A nanobody against a nuclear transport factor 2 family protein

A lone histidine, set in a strand between an isoleucine and a methionine, was the most distinctive residue of the site examined on this nuclear transport factor 2 family protein from Alphaproteobacteria. Nothing was tested at the bench: all structures and effects on binding were computed.

Target sequence: MTAFAEIETLMQAYIENLHDGDISKTDQMFLPECDLCCANDDGSYIHMTLEKYKEVIGGRESPKSKGYPVYGHTISIDQSGPNTAFVKIDCAVQPRYFIDYLSLVRTGEGWKIAAKVYYVQRTED

Starting nanobody (VHH) sequence: QLQLVESGGGLVQAGGSMRLSCAASRNISNMLTGWHRQAPGKQRELVAKIWEKFTTYADSVKGRFTISRDNTKNTVYLQMNSLKVEDTAVYYCAALYAFYYDPYWGQGTQVTVSS

Predicted complex (target, then binder):
Amino acid sequence: MTAFAEIETLMQAYIENLHDGDISKTDQMFLPECDLCCANDDGSYIHMTLEKYKEVIGGRESPKSKGYPVYGHTISIDQSGPNTAFVKIDCAVQPRYFIDYLSLVRTGEGWKIAAKVYYVQRTED
Amino acid sequence: QLQLVESGGGLVQAGGSMRLSCAASRNISNMLTGWHRQAPGKQRELVAKIWEKFTTYADSVKGRFTISRDNTKNTVYLQMNSLKVEDTAVYYCAALYAFYYDPYWGQGTQVTVSS
């Protein structure tokens, strides 16, 4: 399997886990040192460690439990060398939709998400 | 169900100070919390938000207002200094899980600044 195909497989699992909300899968996909952040259009700012993000996941009803379909696709993959990539994803934790920017590294345990910056898409209706 | 209860509003003279409190019915450590205000005939507007150590303020209140949060008391505060007549509004507490759900709102507390 090529590095590009491995990244696509990870991104599909990532998209599906936004739907499932399974914390054990989150631990498998993310580096423990991963940071997440979002700057909203109104200037407000959120920063989370992975541990804080898992608390957020655990405190909500998943899209799966609410009967939503899996939603998402990889917009682009930008790879430099064998072990470094940046990915842009159109995804959802319904009823909210996001653009996710994911920085990836390949470790001895495979590809991992090292950083997540996300944008909350406006709902026009 | 999270409930938010504002207190500390009232009448104050221009140039004065006032501290608002918002008591949450449960843990708010995983939430973006803040204050909005609505003056008569105007739309509700952001005053301040806080996420851990990160704060955001409306330009009209920067340097005069300070938001803070005590997670052990599940309480959000707004310290308002150098109050102006244009700060007169109903002030609402808001809390939101990391932008995943609609905000929870309090019922509001009136702040009236007299000249």

Numbering ran sequentially along each chain and followed no antibody scheme. Each replacement was made in the working design, meaning the best nanobody so far.

Trial 1. Phe54Tyr, in CDR2, was predicted to boost binding. The starting nanobody could not be placed reliably on the target, whereas the variant settled with its new tyrosine against target Tyr45 and His47. The added hydroxyl may have suited the partly polar edges of those rings, although it showed no hydrogen bond. Tyr54 entered the working design.

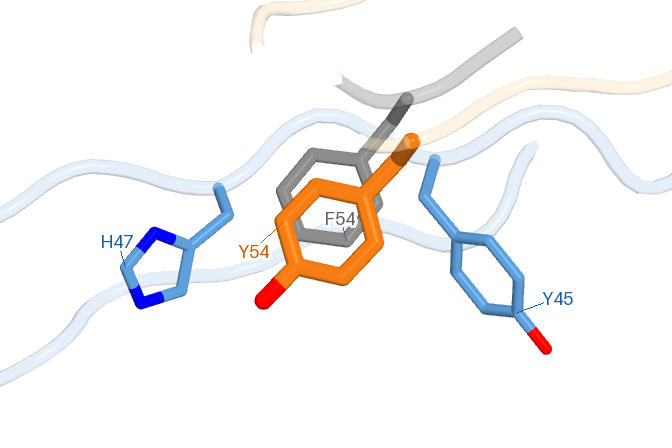
Phe54Tyr beside target Tyr45 and His47, with the old side chain in gray, the new one in orange and target residues in blue. Throughout, dashed lines are the polar contacts of just the one model drawn; the description keeps to bonds found in a majority of the models.

Trial 2. Trp51Met, also in CDR2, was predicted to be severely damaging. The tryptophan had lain along target Ile46, His47 and Met48 and hydrogen-bonded to the His47 backbone. With methionine, no dependable binding arrangement emerged, probably because a flexible thioether offered neither the broad face nor the NH donor of an indole. Trp51 stayed.

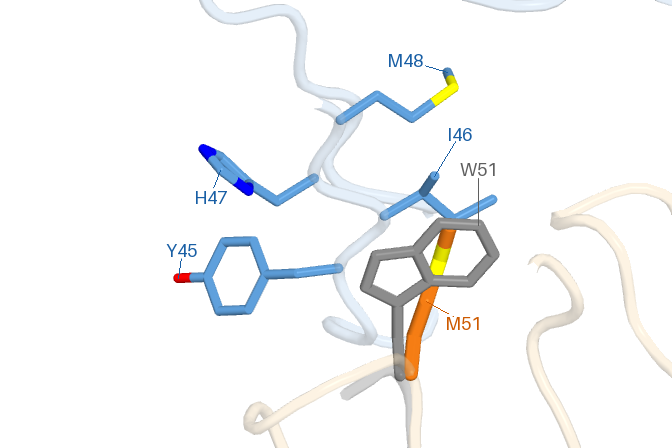
Trp51Met overlaid on the earlier design's pose, with target Tyr45, Ile46, His47 and Met48.

Trial 3. With Thr56Asp in CDR2, predicted binding was sharply reduced. Threonine had rested against target Ser44, and the aspartate variant had no well-defined position on the target. A negative charge may have been unwelcome so near target Asp42. The threonine was kept.

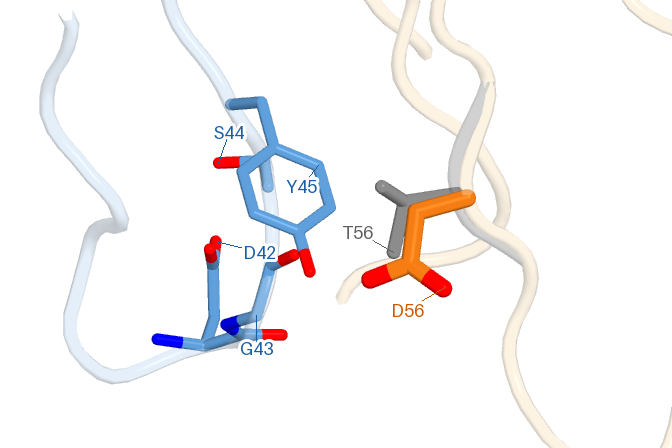
Thr56Asp superimposed on the earlier design's pose, with target Asp42, Gly43, Ser44 and Tyr45.

Trial 4. Tyr54Asn was expected to hurt badly. It removed the ring that had met target Tyr45 and His47, and the placement of the nanobody became uncertain again. Since phenylalanine had also fared poorly, the position appeared to need both an aromatic ring and a polar tip. Tyr54 remained.

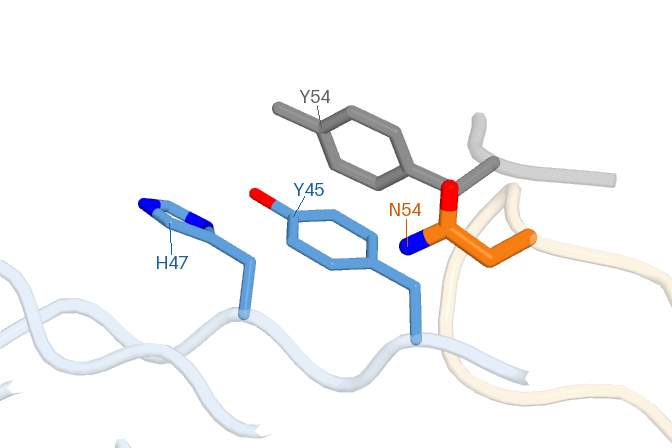
Tyr54Asn with target Tyr45 and His47.

Trial 5. Tyr101Trp, in CDR3, was predicted to be tolerated. Tyrosine had only grazed target Arg96, Val120, Gln121 and Arg122, while the larger indole leaned on Arg96 and Val120. Binder Thr56 also gained a hydrogen bond to the backbone of target Gly43. The closer contact brought no clear advantage, and the working design did not change.

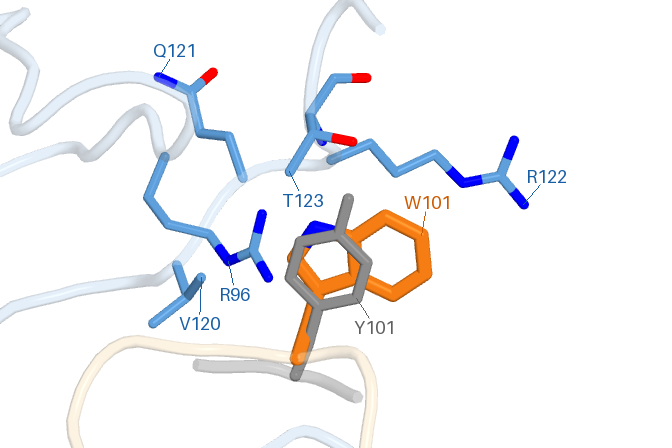
Tyr101Trp with target Arg96, Val120, Gln121, Arg122 and Thr123.

Trial 6. Met31Tyr, in CDR1, was predicted to be advantageous and was carried forward. Neither side chain touched the target consistently, but hydrogen bonds appeared elsewhere: from binder Thr56 to the target Gly43 backbone, from binder Tyr100 to target Arg60, and from the binder Tyr101 backbone to target Arg96. The benefit was therefore probably indirect, perhaps arising from the way the binding loops sat together.

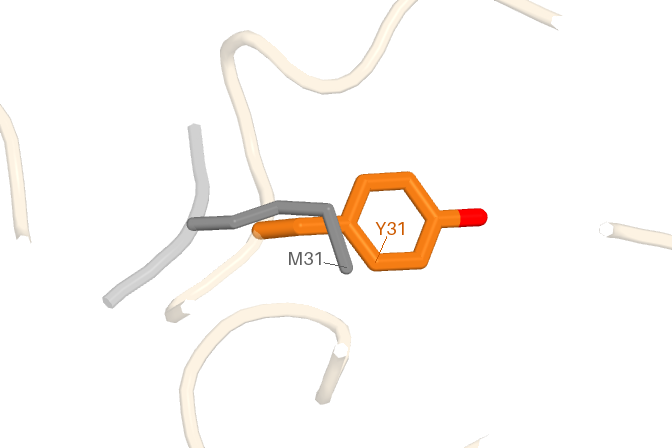
Met31Tyr, with no target residue near enough to be drawn.

Trial 7. Tyr101Asp left predicted binding essentially unchanged. In the working design, the tyrosine now lay against target Arg60 and Pro95 and hydrogen-bonded to the Glu61 backbone. Aspartate exchanged these contacts for a salt bridge with target Lys66 and kept its own backbone bond to Arg96, while binder Tyr100 lost its bond to target Arg60. Gains and losses seemed to cancel, and the replacement was not adopted.

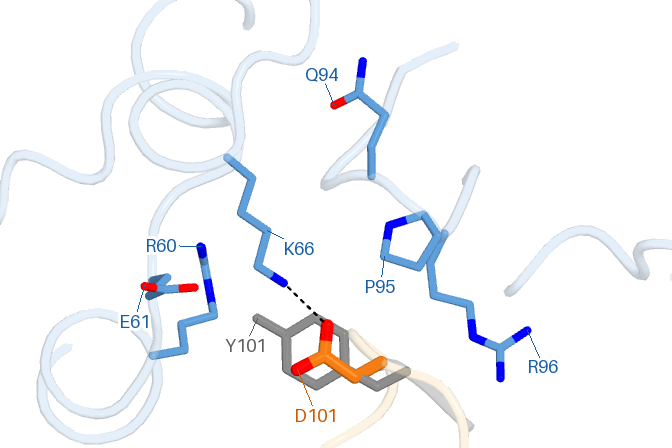
Tyr101Asp with target Arg60, Glu61, Lys66, Pro95 and Arg96.

Trial 8. Ser29Arg, in CDR1, was predicted to diminish binding greatly. Arginine preserved the serine's backbone hydrogen bond to target Lys52 and added a salt bridge with Glu55, and binder Glu52 came against target Lys52. However, binder Thr56 lost its bond to target Gly43, and binder Tyr97 and Tyr101 lost their packing against target Gly59 and Arg60, respectively. Accommodating the long side chain apparently cost more than the charge pair returned, so Ser29 stayed.

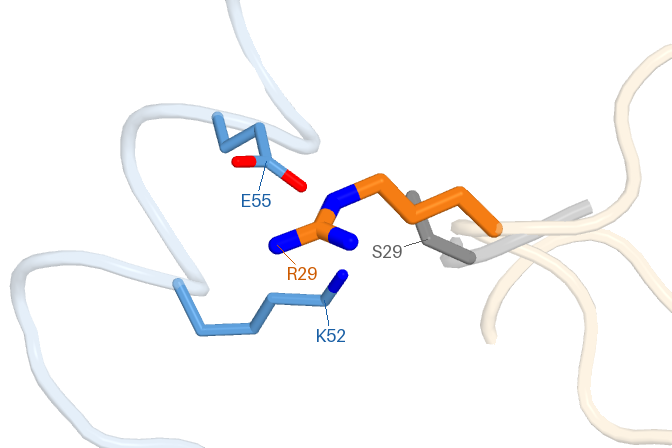
Ser29Arg with target Lys52 and Glu55.

Trial 9. Asn30Tyr, at the next CDR1 position, was expected to hurt. Asparagine had hydrogen-bonded to target Lys52 and touched Val56. Tyrosine spread over Lys52, Glu55 and Val56 of the target helix and bonded to Glu55 instead. The small amide's link to the lysine may have been worth more than the wider coverage, and Asn30 was retained.

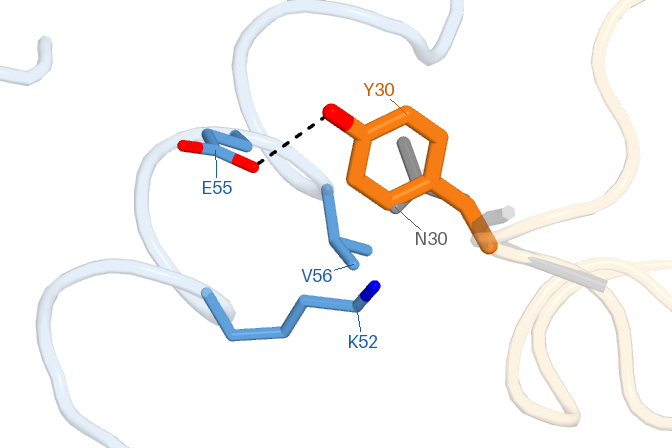
Asn30Tyr with target Lys52, Glu55 and Val56.

Trial 10. After Pro103Glu in CDR3, predicted binding was improved. Neither residue made lasting contact with the target. Elsewhere, binder Leu32 reached target Ser44, and binder Phe99 moved from target Cys38, Asn40 and Ile46 to Tyr53 and Val93. Releasing proline's backbone constraint may have let the loop reseat, though the contacts did not establish the cause. Glu103 joined the working design.

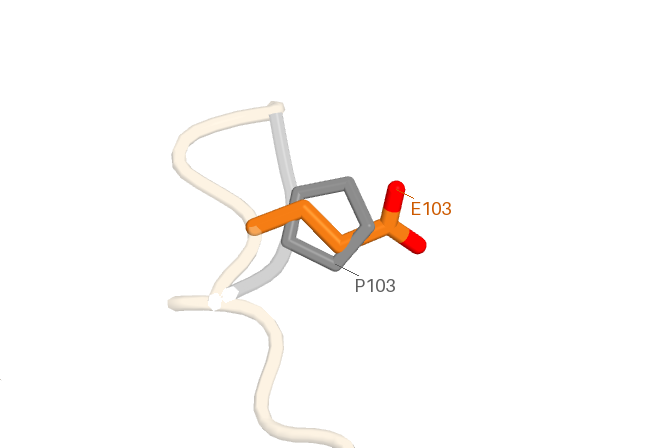
Pro103Glu, with no target residue within drawing distance.

Trial 11. Tyr97Ile, in CDR3, was predicted to be highly damaging. Tyrosine had covered target Val56, Gly59 and Arg60 and hydrogen-bonded to the Val56 backbone. Isoleucine held none of these contacts, presumably for lack of reach and a hydroxyl. Binder Phe99 also left target Val93, the backbone bond to target Arg96 passed from binder Tyr100 to Tyr101, and binder Trp51 gained contact with target Met48. The variant was set aside.

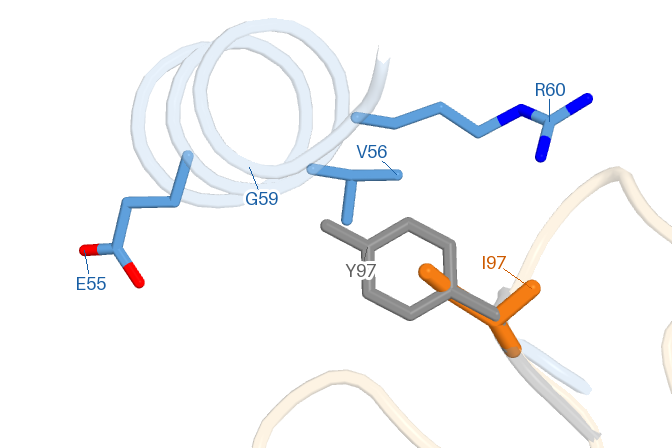
Tyr97Ile with target Glu55, Val56, Gly59 and Arg60.

Trial 12. Trp51Phe reduced predicted binding steeply. Tryptophan had been in contact with target Ile46, His47 and Lys52, still bonded to the His47 backbone, whereas phenylalanine gave no trustworthy complex. Together with the methionine result, this suggested that hydrophobic or aromatic character was insufficient without the indole's size or NH group. Trp51 was kept.

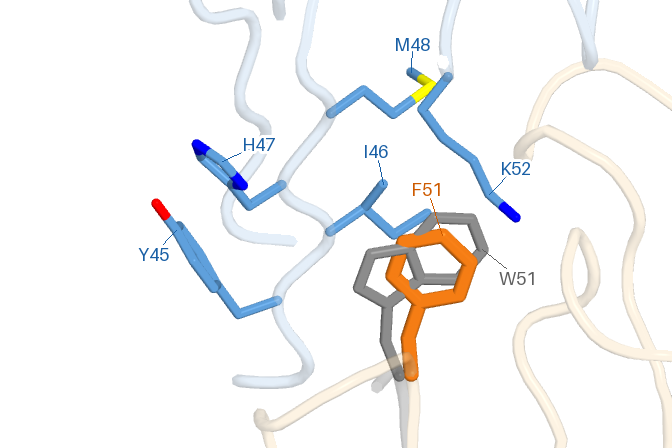
Trp51Phe overlaid on the earlier design's pose, with target Tyr45, Ile46, His47, Met48 and Lys52.

Trial 13. Ala98Asn, in CDR3, was expected to hurt severely. Alanine had touched only target Val56, and asparagine reached Ile46 and Met48 as well. Meanwhile, binder Trp51 lost its packing against target His47, and binder Phe99 parted from target Val93 and Lys116. A larger, polar group among these nonpolar side chains probably shed water at a cost and displaced its neighbours. Ala98 stayed.

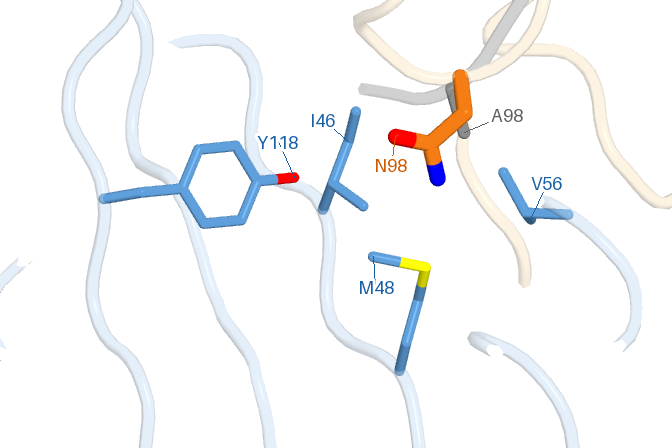
Ala98Asn with target Ile46, Met48, Val56 and Tyr118.

Trial 14. Phe99Asp, in CDR3, was predicted to be tolerated. The phenyl ring had nestled among target Tyr53, Val93, Phe98, Lys116 and Tyr118. Aspartate merely brushed target Val56, Arg96 and Phe98, and binder Tyr100 lost contact with target Val56. The contacts did not explain why so much packing could be spared. With no gain predicted, Phe99 remained.

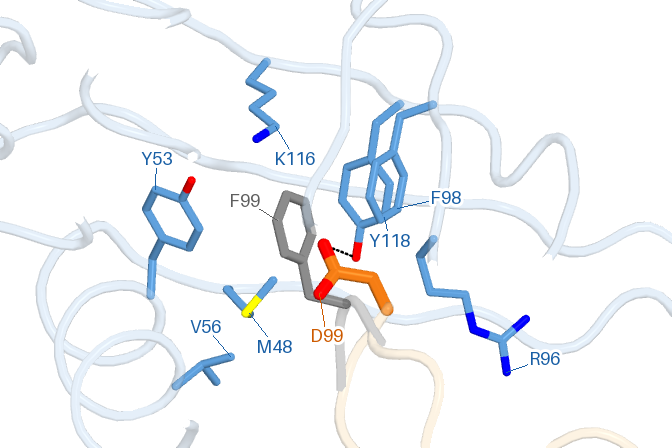
Phe99Asp with target Tyr53, Val56, Arg96, Phe98, Lys116 and Tyr118.

Trial 15. Tyr101Lys was predicted to diminish binding. Tyrosine by then rested only on target Arg96, whereas lysine ran along Pro95, Arg96 and Thr123 and formed a salt bridge with Asp125. Binder Phe99 traded target Lys116 for Val56, which binder Tyr100 ceased to touch. That shift, or a positive charge beside target Arg96, may have outweighed the salt bridge. The lysine was not kept.

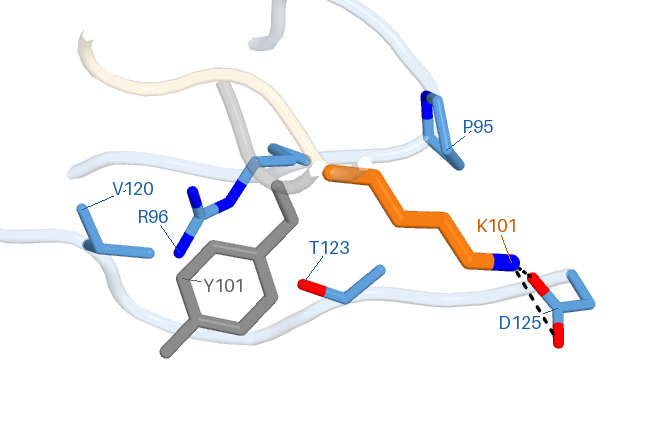
Tyr101Lys with target Pro95, Arg96, Thr123 and Asp125.

Trial 16. With Tyr97Ser, predicted binding was reduced. Serine gave up the tyrosine's hydrogen bond and its hold on target Val56, Gly59 and Arg60. Binder Trp51 lost target Lys52, and binder Phe99 exchanged target Val93 and Lys116 for Val56. Binder Ala98 gained contact with target Met48 and a backbone bond to target Tyr118, possibly making the loss milder than with isoleucine. Tyr97 was retained.

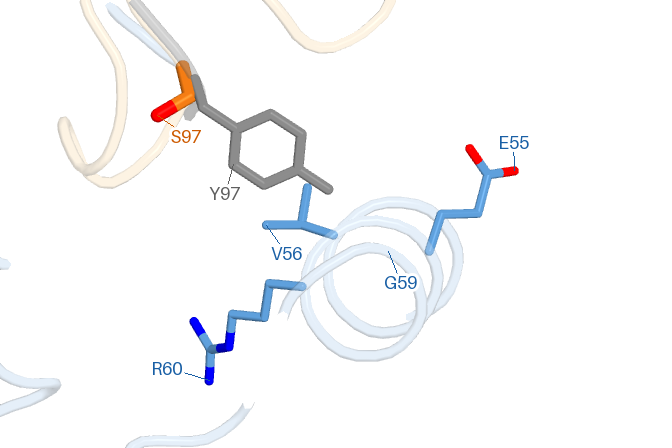
Tyr97Ser with target Glu55, Val56, Gly59 and Arg60.

Trial 17. Tyr101Ala was expected to help and became part of the working design. Where tyrosine had met only target Arg96, alanine fitted against both Pro95 and Arg96. Binder Tyr31 gained a hydrogen bond to target Arg60, binder Asn30 reached target Glu55, and binder Phe99 swapped target Lys116 for Val56. Since tryptophan, aspartate and lysine had brought no gain, a small neutral side chain may have allowed a closer approach.

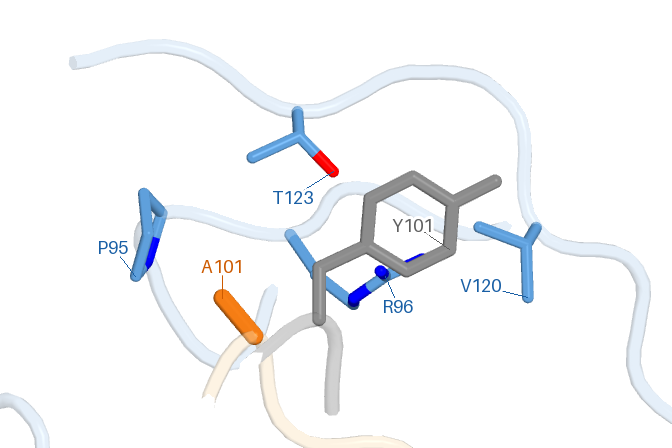
Tyr101Ala with target Pro95, Arg96, Val120 and Thr123.

Trial 18. Tyr97Arg was predicted to be strongly damaging and was not adopted. Arginine still touched target Arg60, but brought like charges together and abandoned the tyrosine's contacts with Val56 and Gly59, including the hydrogen bond. Binder Asn30, Ala98 and Asp102 also lost packing against target Glu55, Val56 and Arg60, respectively. Repulsion probably compounded the loss of the phenol ring.

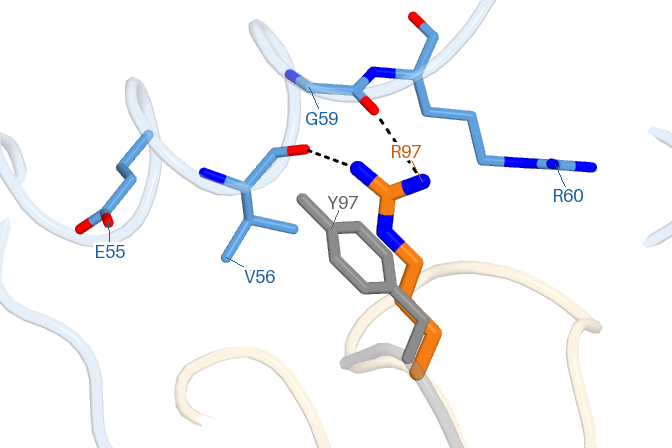
Tyr97Arg with target Glu55, Val56, Gly59 and Arg60.

The best design overall carried Met31Tyr + Phe54Tyr + Tyr101Ala + Pro103Glu. Its predicted binding was greatly improved over the start, and its interface was modelled with confidence.

Final nanobody sequence: QLQLVESGGGLVQAGGSMRLSCAASRNISNYLTGWHRQAPGKQRELVAKIWEKYTTYADSVKGRFTISRDNTKNTVYLQMNSLKVEDTAVYYCAALYAFYADEYWGQGTQVTVSS

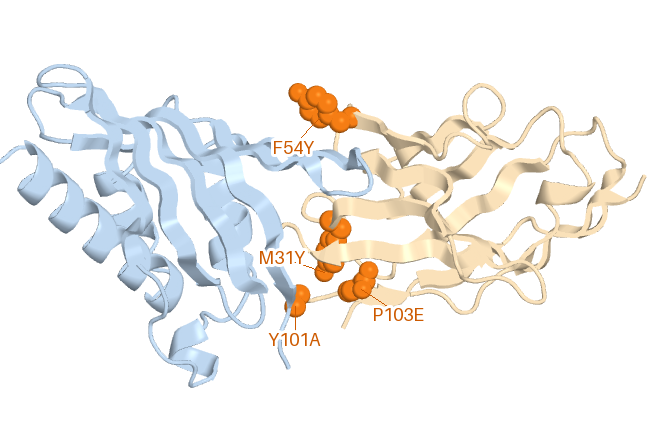
The whole final complex, with the target in pale blue, the binder in pale orange and side chains that differ from the start as orange spheres.

The predictions favored a binder that held both the target strand around His47 and the helix around Val56. On the strand, they called for tryptophan at binder position 51 to bond to the target His47 backbone, tyrosine at 54 against target Tyr45 and His47, and a neutral threonine at 56 beside target Gly43 and Ser44. On the helix, they favored tyrosine at binder position 97, bonded to the target Val56 backbone, supported by the binder's compact Ser29, Asn30 and Ala98. Alanine was preferred at binder position 101, while binder Tyr31 and Glu103 seemed to help at least partly indirectly. Binder Phe99, despite its extensive contacts, could give way to aspartate.

The predictions argued against trading away the binder's Trp51, Tyr54 or Tyr97, adding bulk at its positions 29, 30 or 98, and placing a negative charge at 56 or a positive one at 97 or 101. No replacement that formed a new salt bridge improved predicted binding, so preserving the hydrogen bonds to the target's backbone appeared to matter more than adding charge pairs.